Designing a nanobody against YtxJ

The target is YtxJ, a redox-active protein of the bacillithiol system from Sporosarcina. The site spans an acidic helix end, the following loop, a neighboring strand and part of the last helix.

Target sequence: MQELHTIEDWNRVVEQSNHHDPVLVIKHSTTCPISAAGYREFQSFETKIPKYCVIVQTSKDVSRKIDEDTGVKHESPQAILMKNGEVVWHAAHYDIQQSNLKKAVSAI

Starting nanobody: QVQLVESGGGLVQAEGSLRLSCLVSGDTSDFFTGGWYRQAPGKQREFVARINTRDYTKYADSVRGRFTISKDNSKKTLYLQMGSLQPEDTAVYYCRLSGLVEYWGQGTQVTVSS

In silico complex, binder last:
Amino acid sequence: MQELHTIEDWNRVVEQSNHHDPVLVIKHSTTCPISAAGYREFQSFETKIPKYCVIVQTSKDVSRKIDEDTGVKHESPQAILMKNGEVVWHAAHYDIQQSNLKKAVSAI
Amino acid sequence: QVQLVESGGGLVQAEGSLRLSCLVSGDTSDFFTGGWYRQAPGKQREFVARINTRDYTKYADSVRGRFTISKDNSKKTLYLQMGSLQPEDTAVYYCRLSGLVEYWGQGTQVTVSS
Repeated sequence: MQELHTIEDWNRVVEQSNHHDPVLVIKHSTTCPISAAGYREFQSFETKIPKYCVIVQTSKDVSRKIDEDTGVKHESPQAILMKNGEVVWHAAHYDIQQSNLKKAVSAI
Repeated sequence: QVQLVESGGGLVQAEGSLRLSCLVSGDTSDFFTGGWYRQAPGKQREFVARINTRDYTKYADSVRGRFTISKDNSKKTLYLQMGSLQPEDTAVYYCRLSGLVEYWGQGTQVTVSS
């Protein structure tokens, strides 16, 4: 799972979703126990879909850019499934579970 | 099963306006984005506008400032208000719902005369 550090990193992820397979992104807060639980579920989820993470505290500009580009209200933790440059599924907090990720990925 | 039915197309003079409607029927609980695409003869279908469940909108550069996407959840209807129409806007316009799966309407013809 790759960490996104810059807006340019995020722009490449969006471009990948336009031309290739869908992508999964998690926004993670390192100071939040709920985010730690969701991050663990997301990281442990086995999939062929590329997984990325954004650490909200250290990459606030990337987190804000994601909000602007997707129009999805910011949550932490927040998992996002993207396809063709648009969000097709998202979950936050305790809804970030491997079972929910599996259902979302299987539907696309 | 989800069905999308477009209406409101027709012939209009350049600089004119049209409002397209897309009536949505069926279960839409799994969809996050409504949108409009268009296809001119001999060209690929292209993105026009989209709106998500939070009313966040995005537009193709070619229509920004001239077109407005909106929705009315109580009527299950997606709209595209098209202003300052030009001949290059001539196309079949398709309504789309997207989420984990996607559905398309059959399209409505918009013809802009010079």

All structures and binding effects here are computed, not measured. Numbering is sequential along each chain and follows no antibody scheme. The binder's loops are CDR1 (around position 32), CDR2 (around 52) and CDR3 (around 100). Each design is made from, and compared with, the best so far, called the baseline.

1. Binder Tyr56 rests against target Glu68 and Gly71, and binder Leu100 against target Val88, Trp89, Ala104 and Ala107. Are Tyr56 to His and Leu100 to Met likely to make the binder stickier? No, it is predicted to be less sticky. No reliable pose emerges, and neither substitution can be blamed alone.

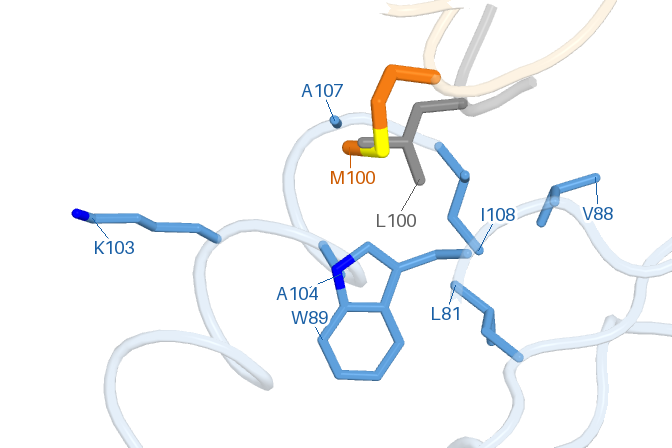
Leu100 to Met is overlaid on the earlier pose near target Val88 and Trp89, with the old side chain gray, the new orange and target residues blue. In every panel, a dashed line is a polar contact in that particular model; some don't hold up in repeat predictions, and the text doesn't count them.

2. Binder Asn52 hydrogen-bonds to the backbone of target Thr70 and Gly71. True or false: the Asn52 to Gln variant binds less tightly than the baseline. True, predicted binding is weaker. The pose is uncertain, but glutamine's extra carbon may carry the amide past its partners.

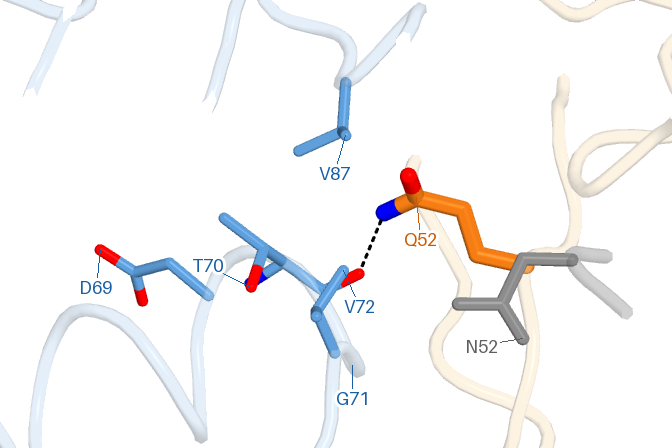
Asn52 to Gln is shown beside target Thr70 and Gly71.

3. Binder Phe32 lies on target Val88, Trp89 and His90, sharing the first two with binder Leu100. How would Phe32 to Tyr with Leu100 to Pro change the interaction? It is predicted to weaken. No dependable pose results. Proline might distort CDR3, though its effect is not isolated.

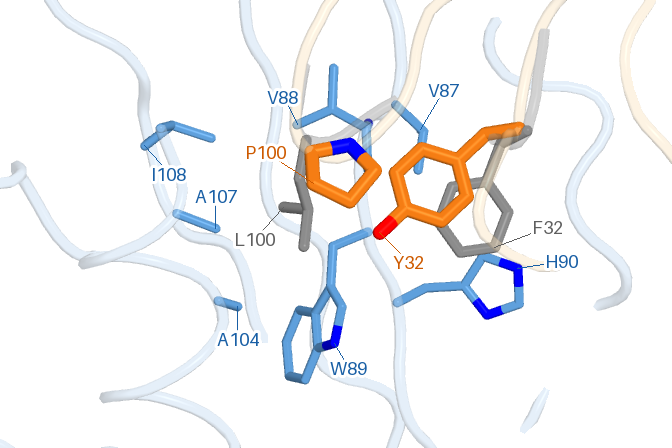
Phe32 to Tyr and Leu100 to Pro are overlaid on the earlier pose near target Val88, Trp89 and His90.

4. Binder Thr53 has no steady target contact, while Tyr56 touches target Glu68 and Gly71. Could Thr53 to Leu with Tyr56 to Lys boost binding? Yes, predicted binding rises greatly, and this becomes the baseline. Lys56 forms a salt bridge with target Asp69 and touches Glu68, despite the target's positive Lys65 nearby. Leu53 only grazes target Gly71. Binder Asn52 now bonds to the backbone of target Glu68 and Asp69, and binder Phe32 reaches target Val87. A positive charge plausibly suits this acidic helix end, although either substitution could contribute.

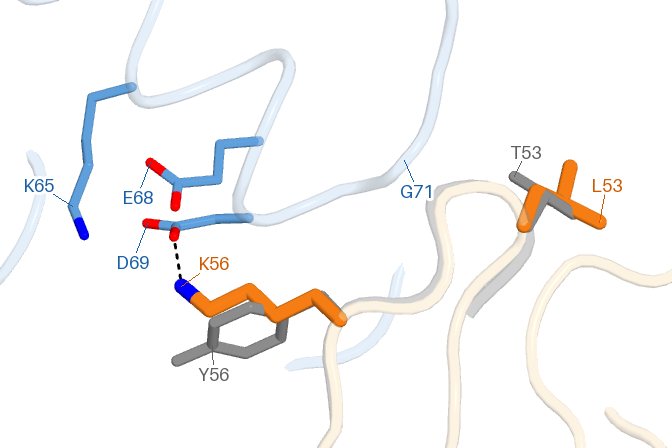
Tyr56 to Lys and Thr53 to Leu appear near target Lys65, Asp69 and Gly71, with the old binder overlaid on the new pose.

5. Binder Asn52 bonds to the backbone of target Glu68 and Asp69 and touches Thr70. Is Asn52 to Thr likely to make the binder stickier? No, it is predicted to be far less sticky. The pose is unresolved, but short, branched threonine probably cannot reproduce the amide's bonds.

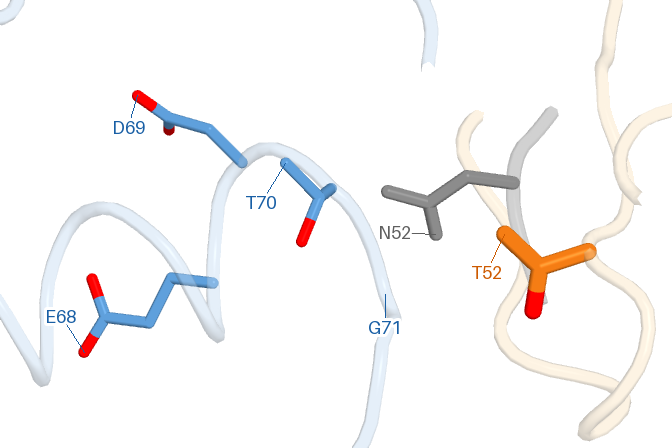
Asn52 to Thr is shown beside target Glu68, Asp69 and Thr70.

6. Binder Phe32 contacts target Val87, Val88 and His90, while binder Asn52 holds the helix end. True or false: Phe32 to Tyr with Asn52 to Tyr loosens binding. True, and the predicted loss is large. No trustworthy pose emerges. Given the earlier results at position 52, a bulky ring there is the likelier cause.

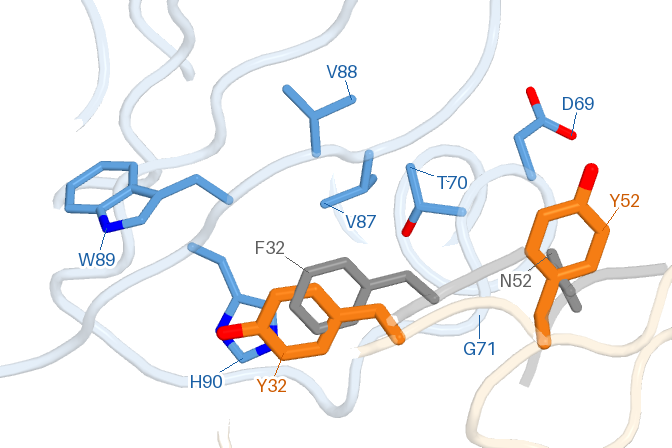
Phe32 to Tyr and Asn52 to Tyr appear with target Asp69, Thr70, Val88 and His90.

7. Binder Phe32 sits on the target strand, and binder Lys56 pairs with target Asp69. How would Phe32 to Asn with Lys56 to Glu change the interaction? It is predicted to weaken greatly. The binder adopts a different pose, with Asn32 brushing target Met1, Tyr39 and Gln43, and Glu56 brushing target Gln2. Losing the ring and facing acid with acid may together disfavor the original site.

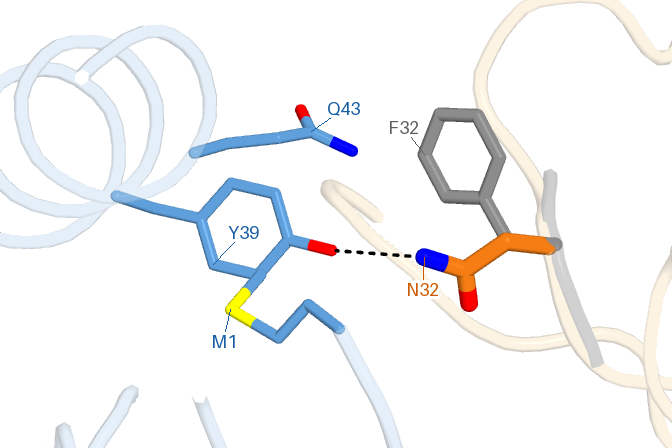
Phe32 to Asn appears near target Met1, Tyr39 and Gln43, with the old binder overlaid on the new pose.

8. Binder Phe32 touches target Val87, Val88 and His90, while binder Gly34 and Val101 lack steady contacts. Could Phe32 to Tyr, Gly34 to Ser and Val101 to Thr boost binding? Yes, predicted binding improves, and all three enter the baseline. Tyr32 adds contacts with target Val72 and Trp89 and hydrogen-bonds to both the backbone and side chain of His90. Binder Arg54 gains a salt bridge with target Asp67. Ser34 and Thr101 make no steady target contact, so tyrosine's hydroxyl is a plausible, though unisolated, explanation.

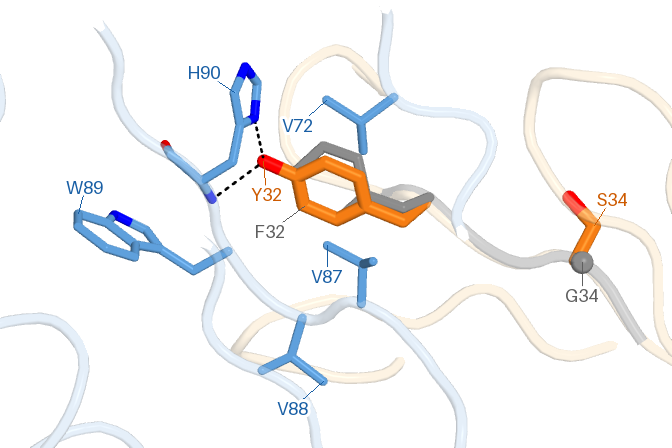
Phe32 to Tyr and Gly34 to Ser appear with target Val72, Trp89 and His90.

9. Binder Tyr32 covers target Val72 and Val87 through His90. Is Tyr32 to Leu likely to make the binder stickier? No, it is expected to be much less sticky. Leucine still touches target Val87, Val88 and His90 but loses Val72, Trp89 and both hydrogen bonds. Binder Arg50 also loses its bond to the backbone of target Asn84. This spot apparently rewards a broad ring with a polar tip.

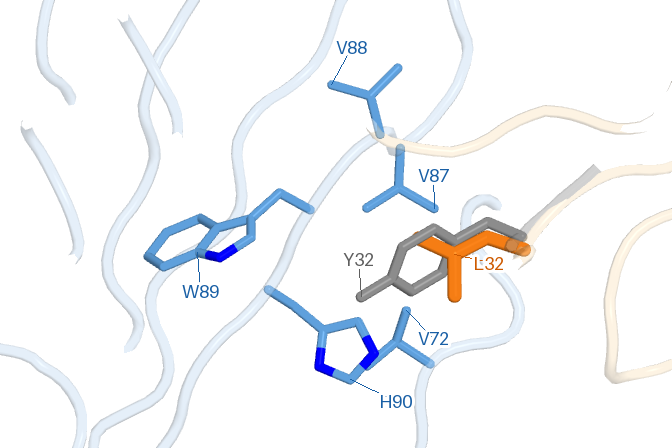
Tyr32 to Leu is shown against target Val72 and Val87 through His90.

10. Binder Arg50 and Arg54 form salt bridges with target Glu86 and Asp67, respectively, and binder Leu100 occupies the hydrophobic patch around target Trp89. True or false: Arg50 to Phe, Arg54 to Tyr and Leu100 to Phe together loosen binding. True, computed binding is far weaker. The pose is unclear, but uncharged rings cannot replace either salt bridge, which may explain some of the loss.

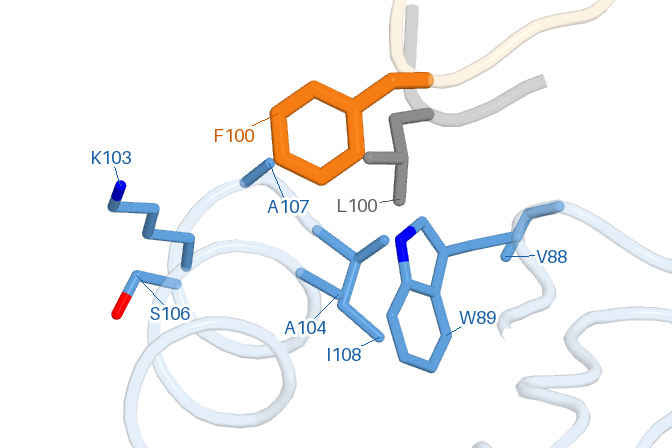
Leu100 to Phe is overlaid on the earlier pose near target Trp89, Ala104 and Ala107.

11. Binder Thr33 touches target Glu86, Leu53 grazes target Gly71, and Arg54 pairs with target Asp67. How would Thr33 to Gln, Leu53 to Phe and Arg54 to Lys change the interaction? It is predicted to weaken sharply, even though the positive charge is kept. Without a reliable pose, the cause remains open.

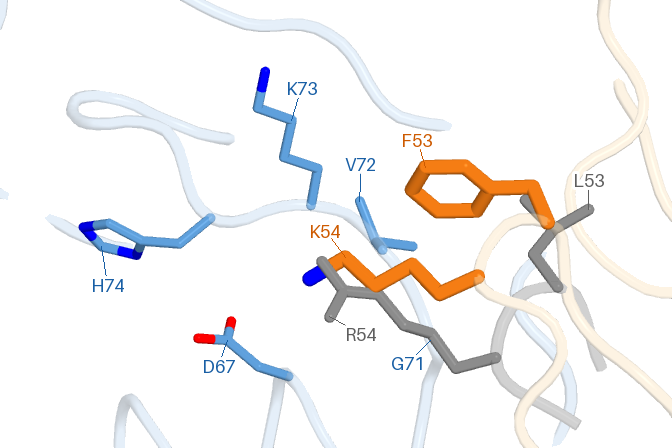
Arg54 to Lys and Leu53 to Phe appear near target Asp67 and Gly71.

12. Binder Tyr32, Asn52 and Arg54 engage target His90, Asp69 and Asp67, respectively. Could Tyr32 to Met, Asn52 to Phe and Arg54 to Gly boost binding? No, predicted binding falls steeply. No convincing pose forms, perhaps because three polar anchors disappear at once.

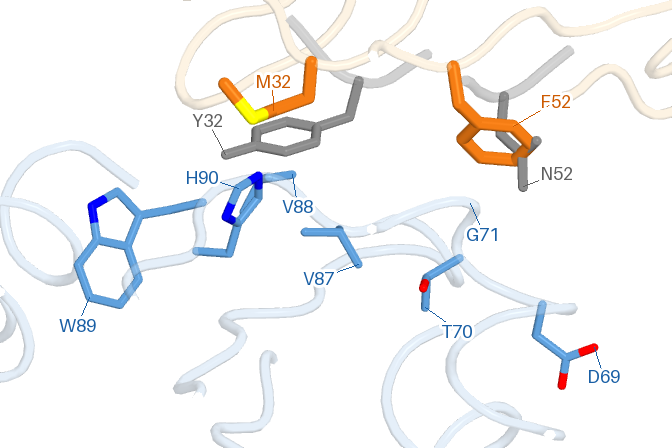
Tyr32 to Met and Asn52 to Phe appear with target Asp69, Trp89 and His90.

13. Binder Asn52 and Arg54 hold the target's acidic helix end, and binder Leu100 its hydrophobic patch. Are Asn52 to Phe, Arg54 to Glu and Leu100 to Gln likely to make the binder stickier? No, it is modelled as far less sticky. Its placement is uncertain, and lost hydrogen bonding, charge repulsion and poorer hydrophobic contact could each contribute.

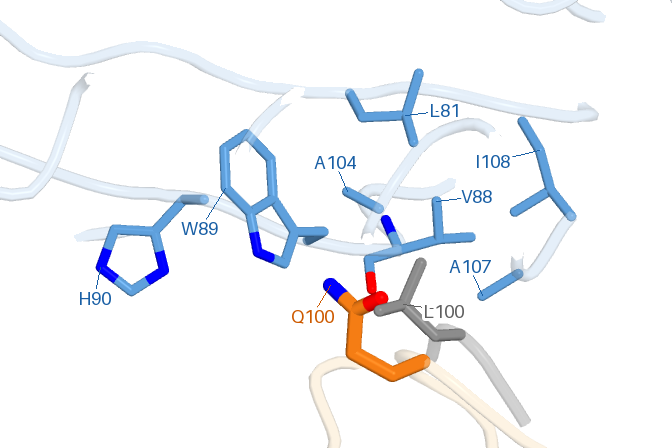
Leu100 to Gln is overlaid on the earlier pose near target Val88, Trp89 and Ala104.

14. Binder Leu100 contacts target Val88, Trp89, Ala104 and Ala107, and bonds backbone to backbone with Val88. True or false: the Leu100 to Asn variant binds less tightly than the baseline. True, by a wide predicted margin. Asn100 keeps only target Trp89 and adds a bond to the backbone of His90. Binder Tyr32 loses its own bond to that backbone and its contacts with target Val88 and Trp89. Gains elsewhere, including a bond from Tyr32 to the backbone of target Val87, apparently cannot replace the hydrophobic fit.

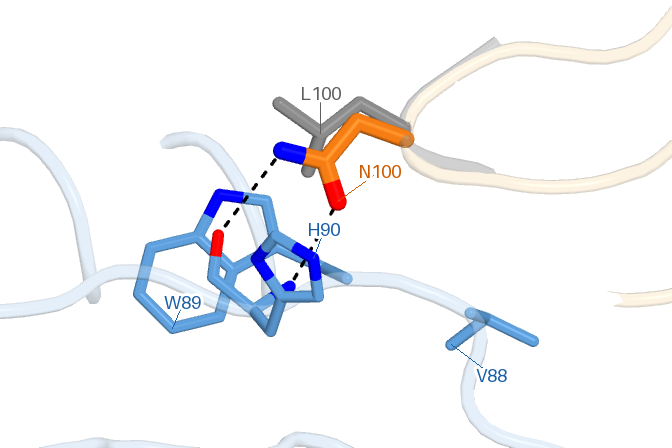
Leu100 to Asn appears near target Val88, Trp89 and His90, with the old binder overlaid on the new pose.

15. Binder Asp30 has no steady contact, Lys56 pairs with target Asp69, and Gly99 skims target Val88. How would Asp30 to Ser, Lys56 to Tyr and Gly99 to Gln change the interaction? It is expected to weaken. Tyr56 rests on target Glu68, while contacts at binder positions 30 and 99 are unchanged. Binder Arg50 loses its bond to target Asn84 and its packing against Glu86. The missing lysine salt bridge is a reasonable suspect.

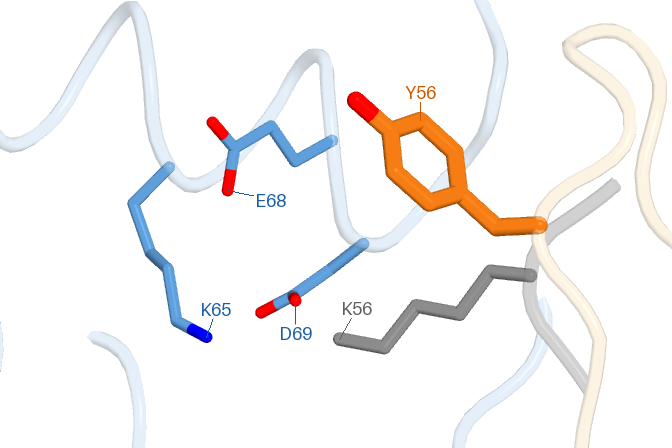
Lys56 to Tyr is shown beside target Lys65, Glu68 and Asp69.

16. Binder Phe31 and Ser34 lack steady contacts, and Leu53 brushes target Gly71. Could Phe31 to Tyr, Ser34 to Leu and Leu53 to Thr boost binding? No, predicted binding drops greatly. Thr53 bonds to the backbone of target Gly71, but binder Tyr32 loses target Val88, Trp89 and the His90 backbone bond. Tyr31 and Leu34 make no steady target contact, so they may act by reshaping CDR1.

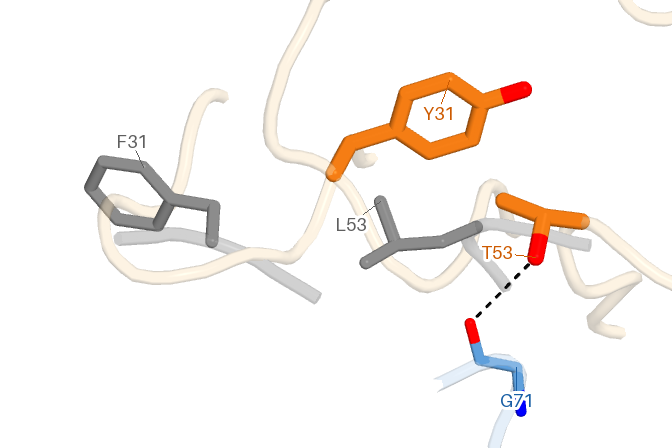
Leu53 to Thr and Phe31 to Tyr are shown with target Gly71.

17. Binder Gly99 only skims target Val88. Is Gly99 to Phe likely to make the binder stickier? No, it is predicted to be far less sticky. No clear pose emerges. The ring may crowd the strand, or CDR3 may need glycine's flexibility to position Leu100.

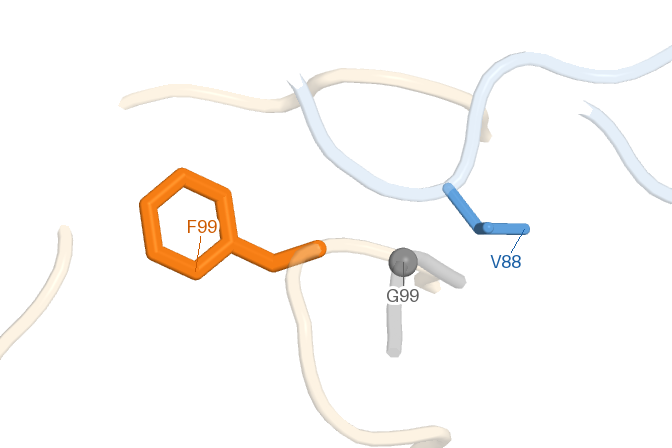
Gly99 to Phe is overlaid on the earlier pose beside target Val88.

18. Binder Phe31 has no steady target contact. True or false: the Phe31 to Leu variant binds less tightly than the baseline. False, it is predicted to bind more tightly and becomes the baseline. Leu31 also lacks a steady target contact, so the contacts do not explain the gain.

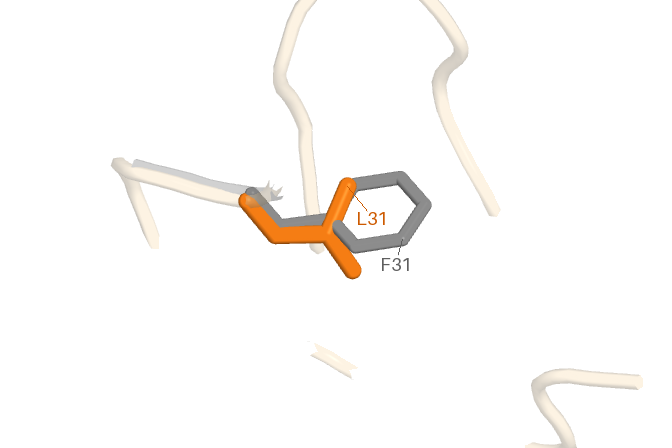
Phe31 to Leu is shown with no target residue close enough to draw.

Design 18 is the best overall, with a confidently modelled interface and far better predicted binding than the start. It carries Phe31 to Leu, Phe32 to Tyr, Gly34 to Ser, Thr53 to Leu, Tyr56 to Lys and Val101 to Thr.

Final nanobody: QVQLVESGGGLVQAEGSLRLSCLVSGDTSDLYTSGWYRQAPGKQREFVARINLRDKTKYADSVRGRFTISKDNSKKTLYLQMGSLQPEDTAVYYCRLSGLTEYWGQGTQVTVSS

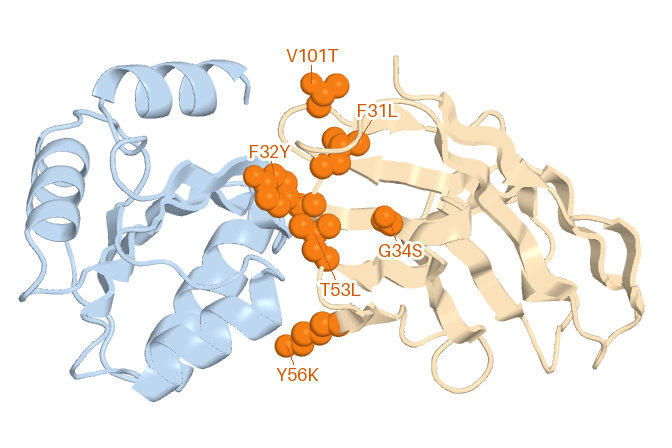
The final complex shows the target in pale blue, the binder in pale orange and side chains that differ from the start as orange spheres.

Along the target strand, the predictions favor two binder anchors. Tyrosine at 32 covers target Val87 through His90 and hydrogen-bonds to His90. Leucine at 100 fills the patch formed by target Val88, Trp89, Ala104 and Ala107, with glycine kept beside it at 99.

At the acidic helix end, they favor asparagine at binder position 52 to bond with the target backbone, and designs with lysine at 56 and arginine at 54. Binder Thr33, Arg50, Arg96 and Ser98 surround target Glu86, both arginines forming salt bridges, though none of the four is tested alone. Leucine is preferred to phenylalanine at 31 for reasons that remain unclear.

The predictions argue against resizing Asn52, removing the ring at 32, putting a small polar residue at 100 or a bulky ring at 99. Less certainly, since those substitutions come in groups, they also argue against removing or reversing CDR2's positive charges.